Researcher: The target is bacterial single-stranded DNA-binding protein: MLNKAELIGRLGADPEIRYTQNETPVAVFSLATNEQWKDQNGETKERTEWHRIVAWDKLAKICEDYLNKGKLVYVEGPLRTRSWEDKEGVTRRVTEVVARTIKMLDRAGDSGKEDVPPPVEEDIPF

The starting nanobody, numbered sequentially along its chain, is: QVQLQESGGGLVQAGGSLRLSCATSTHDLSRYLMAWFRQAPGKEREFVAVLAGSKGRTDYANSVKNRFTISRDNAKNTVYLQMNSLKPEDTAVYYCAADDVYEVTADSKYDYNWGQGTQVTVSS

Folding the sequences together gives this model.
């Protein structure tokens, strides 16, 4: 069986770094991918998709040290969907890409000056 | 492949100081995770210090914490290890190591390129 997502996109904000009870580092960031097409009237349409990326251990430390808002990266890994109940008892679900490979596509020292829209913030438990 | 050349080793009395240098062939030192390792006779190579990221995050083995300082000069593409309050147990061959971390995988160890090493001998 195959479960794999591949994404090339830009970070919407600096990665968020946390540690589990066992002191295992985990990094979380949002990755924007843009699509453009022309509609039946020839007008350019644009859509931004936001992806939640989770990285563990070594990858988490690399995210902390080398990634920041606007960085262009390739990310590959399996999809994972988690669910929980919010404060009002509503079941919430999030789909994440658990990073197995990250490749930085910008040069070192490039700042994220691309016009990247901010991600939608939600209270998502790790 | 980045090439690394250590220098600055030698004989020093206990309590003394020594500064190691690692000249690199790269024109972009900040893309690399840079580290120092050491190997005493009959022992495995052990971690000493690391310098990573554009902000220059550092970390150290407990045995050298507060005595050794890793640093870099991006203009000279050179990494340093300042070693203070040296002890006889610091006697080892010291190796500079570099990992190009612009592509990383979850299951891989760091893939270091190694220098030739420089001998540090601390007399009691």

Modeller: All structures and binding outcomes here are computed predictions, and none is an experimental measurement.

Researcher: What happens with L33I in CDR1 and Y110F in CDR3?

Modeller: Predicted binding is reduced. The binder's L33 makes a backbone hydrogen bond to target Y66, and its Y110 rests against target K58. The mutant has no reliable placement, so neither mutation can be singled out.

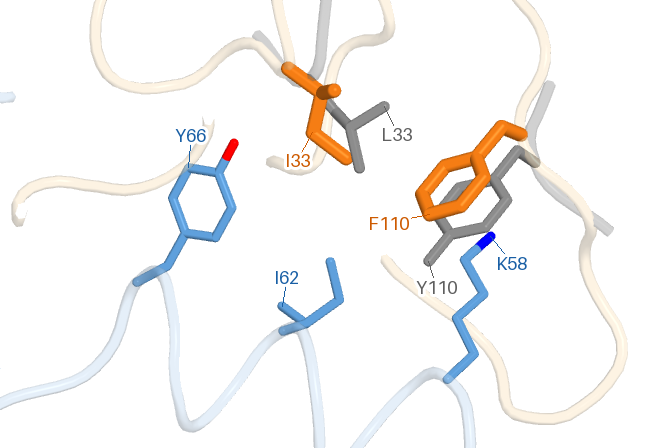
L33I and Y110F near target K58, I62 and Y66, with old side chains gray, new ones orange and target residues blue. In every panel, a dashed line is a polar contact in that particular model; the discussion ignores those that don't recur across predictions.

Researcher: And A52G in CDR2, with V104I and T105S in CDR3?

Modeller: These are predicted to impair binding greatly. A52 lies against target D65 and Y66, and T105 against target T101. V104 contacts the target's helical K58, L59 and I62 while pairing backbones with its strand at I102. Trimming positions 52 and 105 may cost packing, but the mutant's pose is uncertain.

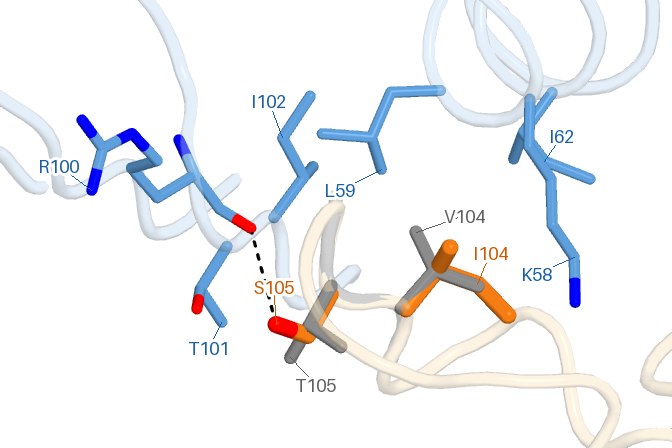
V104I and T105S near target K58, L59, I62 and T101.

Researcher: What about S30L in CDR1, plus V101F and S108E in CDR3?

Modeller: Predicted binding is sharply reduced, with no dependable pose. In the running best, S30 grazes target Y66, V101 sits against target I62 and Y66, and S108 forms a backbone hydrogen bond to target K58. All three grow, so crowding is possible.

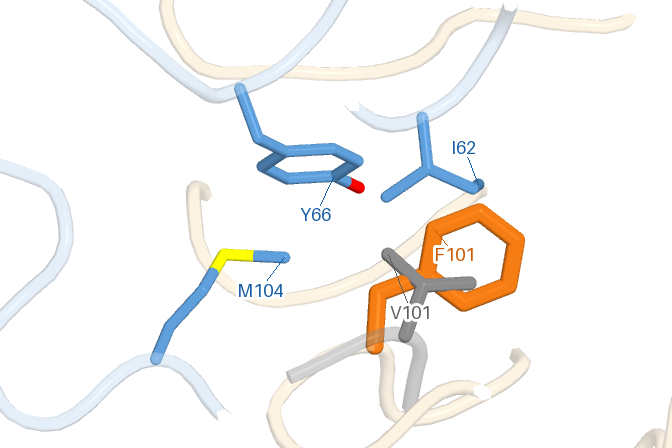
V101F near target I62, Y66 and M104.

Researcher: The next step pairs R57K in CDR2 with E103S in CDR3.

Modeller: It is predicted to impair binding severely. R57 forms a salt bridge with target D65, despite the like charge of target K61 nearby, and E103 lies against target K103. Lysine keeps the charge but lacks arginine's broad hydrogen-bonding tip, while serine removes an acid beside a base. Either could matter; the new contacts are unresolved.

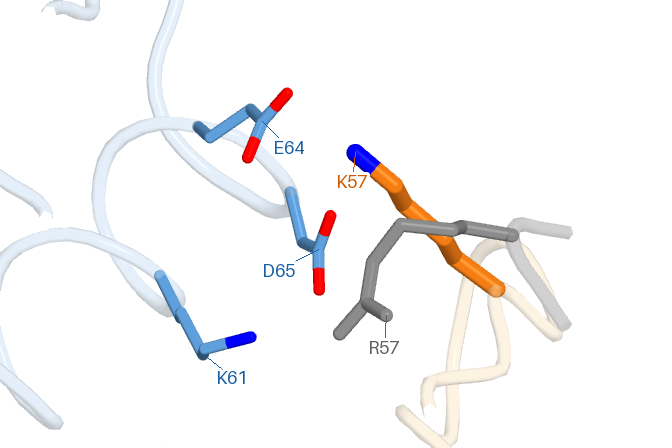
R57K near target K61, E64 and D65.

Researcher: How does S30F with R57Q fare?

Modeller: Again, predicted binding is greatly reduced, and placement is uncertain. Neutral glutamine cannot form the salt bridge to target D65. Both replacements of R57 fare badly, suggesting arginine matters, though neither comes alone.

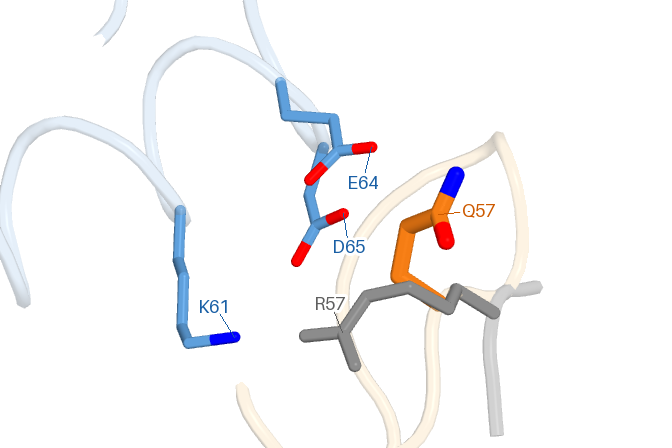
R57Q near target K61, E64 and D65.

Researcher: And S30K, V104S and S108F together?

Modeller: Predicted binding is much reduced, without a trustworthy pose. Small, polar serine would cover target L59 and I62 less well than V104 does, although the bulkier residues at binder positions 30 and 108 could also contribute.

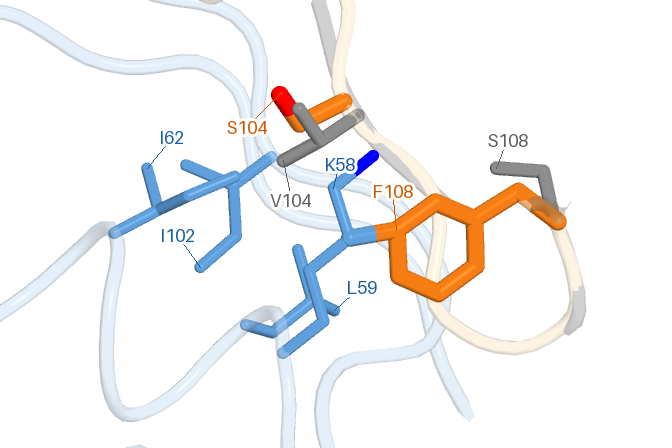
V104S and S108F near target K58, L59 and I62.

Researcher: What does V104F do alone?

Modeller: It is predicted to impair binding. Phenylalanine keeps valine's contacts with target K58, L59 and I62, and the backbone pairing with I102. However, the binder's K109 loses its backbone hydrogen bond to target K58, so the ring may displace the neighbouring stretch of CDR3.

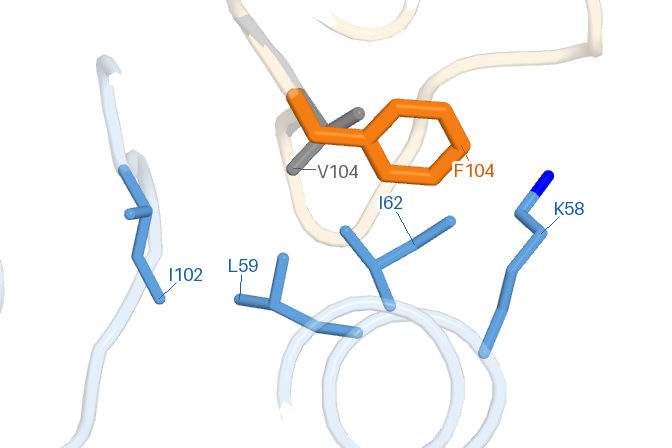
V104F near target K58, L59, I62 and I102.

Researcher: What about D28R in CDR1 with A52K?

Modeller: Predicted binding is reduced. D28 only brushes target A108, whereas A52 sits against target D65 and Y66. Lysine might seem a natural partner for D65, but no credible pose emerges to show such a pairing.

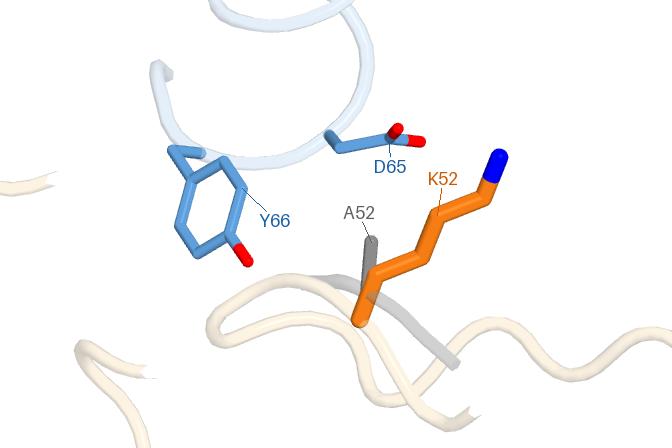
A52K near target D65 and Y66.

Researcher: Next come G53S in CDR2, with V104I and A106T in CDR3.

Modeller: They are predicted to impair binding heavily. G53 hydrogen-bonds through its backbone to target Y66. A106 touches target L59 and R100 and pairs backbones with R100. Added bulk at these close approaches might interfere, but the mutant cannot be placed reliably.

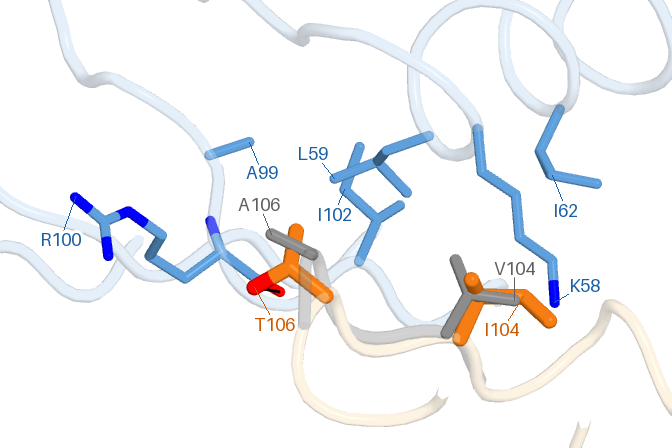
V104I and A106T near target L59, I62, R100 and I102.

Researcher: And V104I with A106P?

Modeller: Predicted binding is far reduced, and the pose stays unsettled. Proline lacks a backbone NH and could disrupt pairing with target R100. V104I also recurs in combinations that fare badly, but is never isolated.

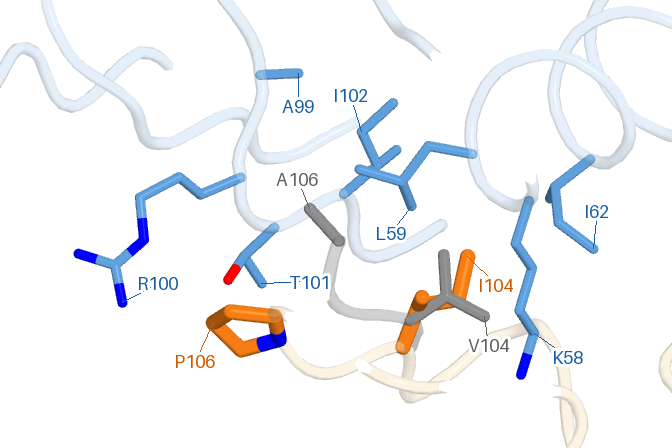
V104I and A106P near target L59, I62, R100 and I102.

Researcher: What happens with V101A?

Modeller: Predicted binding is improved, making this the running best. Alanine keeps the contact with target Y66 and gives up I62. The binder's D99 gains a salt bridge to target K58, while S108 loses its backbone hydrogen bond there. Removing valine's branch close to the backbone may let CDR3 settle differently.

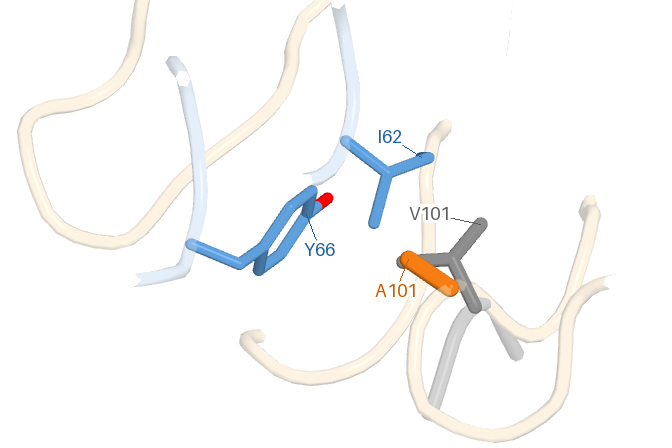
V101A near target I62 and Y66.

Researcher: On that design, what do D28H and R31K in CDR1 do?

Modeller: They are predicted to impair binding. D28 and R31 only skim target A108 and Y66, respectively. Both replacements settle against target A108, and the binder's D107 gains a salt bridge with target R100. These added contacts do not explain the decline.

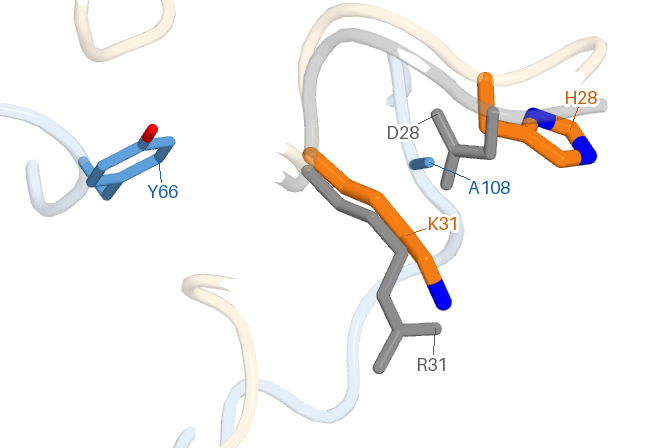
D28H and R31K near target Y66 and A108.

Researcher: And A52H by itself?

Modeller: Predicted binding is greatly reduced, leaving no reliable pose. In this design, the space alanine occupies beside target D65 and Y66 may not accommodate a ring.

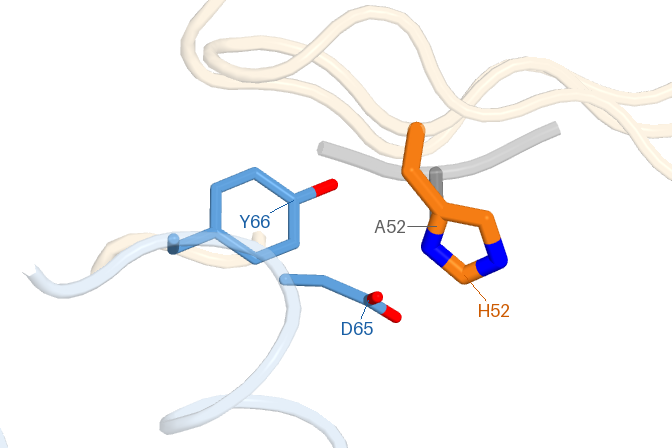
A52H near target D65 and Y66.

Researcher: How about Y102D and A106Q, both in CDR3?

Modeller: This step is predicted to impair binding severely. Y102 now hydrogen-bonds to target K71, lies against target M104 and A108, and pairs backbones with M104. Aspartate would remove that aromatic surface, and glutamine adds length near target L59 and R100. With placement uncertain, the effects cannot be separated.

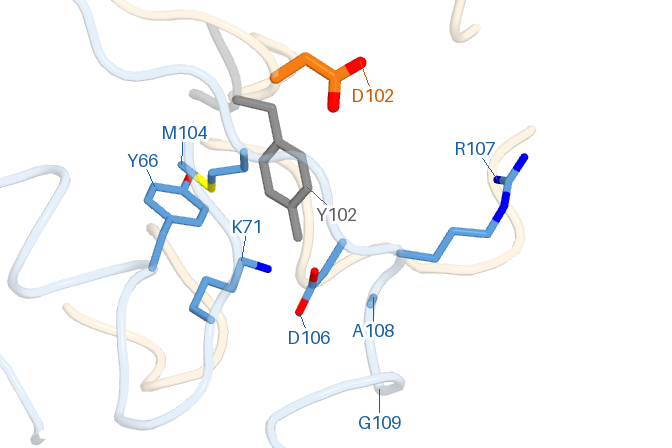
Y102D near target K71, M104 and A108.

Researcher: What follows from S30G with A101M?

Modeller: Predicted binding is improved, and both mutations join the running best. Position 30 still only grazes target Y66 and A108. Methionine keeps target Y66 and regains I62, perhaps because its flexible chain reaches them without valine's branch.

The binder's H27 and D28 gain hydrogen bonds to target R107 and A108, respectively, and Y102 meets target K103. Lost are the links from binder D99 and V104 to target K58, and from Y102 to target K71. Neither mutation can take sole credit.

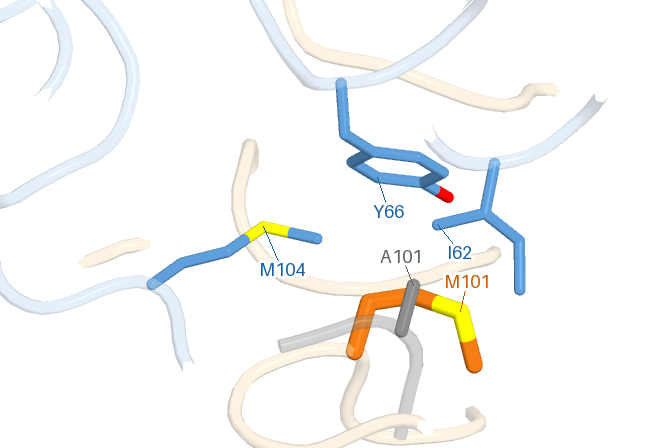
A101M near target I62, Y66 and M104.

Researcher: And Y32V in CDR1, together with A52H and A106V?

Modeller: Predicted binding is improved, so all three carry forward. Position 32 loses its backbone hydrogen bond to target Y66 and now hardly reaches it. H52 keeps alanine's contacts with target D65 and Y66. V106 retains packing and backbone pairing with target R100 but leaves L59.

The binder's R31 now lies against target M104 and hydrogen-bonds to its backbone, while binder H27, L33 and S54 lose backbone hydrogen bonds to target R107, Y66 and D65, respectively. Since A52H alone fares badly in the earlier design, the other mutations may shift the loops enough to admit it.

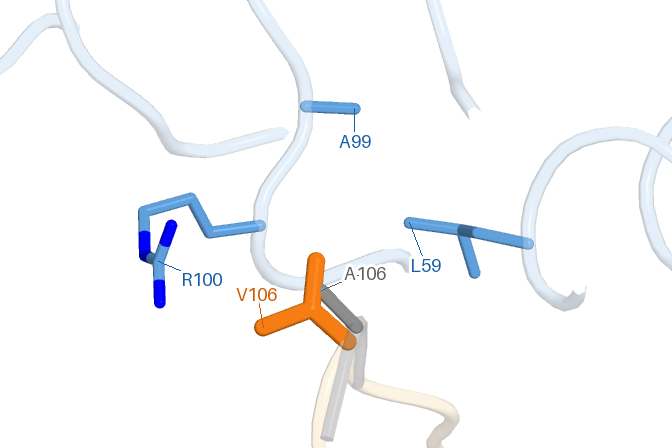
A106V near target L59, A99 and R100.

Researcher: What does S108I do?

Modeller: Predicted binding is essentially unchanged, so serine stays. In the running best, S108 again has its backbone hydrogen bond to target K58. Isoleucine trades it for packing against target K58, L59 and I62, apparently an even exchange.

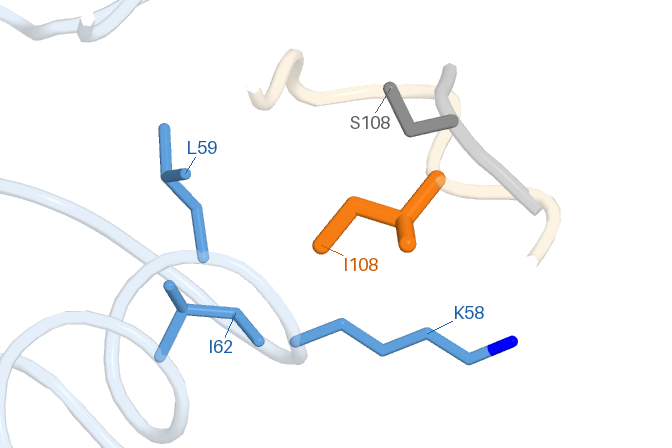
S108I near target K58, L59 and I62.

Researcher: Which design is best overall?

Modeller: The one carrying S30G, Y32V, A52H, V101M and A106V. Its predicted binding is greatly improved over the start, and its interface is modelled with confidence.

Its sequence is: QVQLQESGGGLVQAGGSLRLSCATSTHDLGRVLMAWFRQAPGKEREFVAVLHGSKGRTDYANSVKNRFTISRDNAKNTVYLQMNSLKPEDTAVYYCAADDMYEVTVDSKYDYNWGQGTQVTVSS

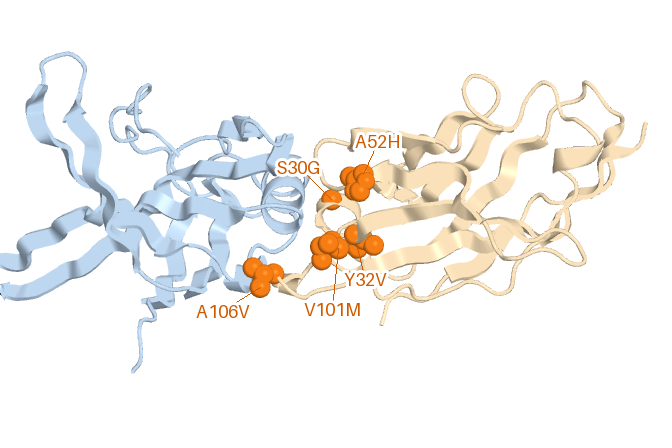
The whole final complex, with the target pale blue, the binder pale orange and side chains that differ from the start as orange spheres.

Researcher: What does this target want from a binder?

Modeller: The predictions favor a CDR3 that runs along the target's strand, with binder positions 102, 104 and 106 pairing backbones with target M104, I102 and R100. They favor aromatic Y102 over target K103 to L105, compact hydrophobic V104 against target L59 and I62, and a small nonpolar residue at 106. At binder position 101, beside target Y66, they favor side chains without an early branch, such as alanine or methionine.

CDR2 holds the helix, with R57 bridging to target D65, G53 bonding to target Y66, and H52 against both, though histidine is tolerated only alongside other mutations. From CDR1, R31 reaches target M104.

The clearest predicted liabilities are phenylalanine at binder position 104 and histidine at 52 without supporting changes. Replacing R57 or Y102, or putting proline at 106, also looks unfavorable, though that evidence comes only from combined mutations.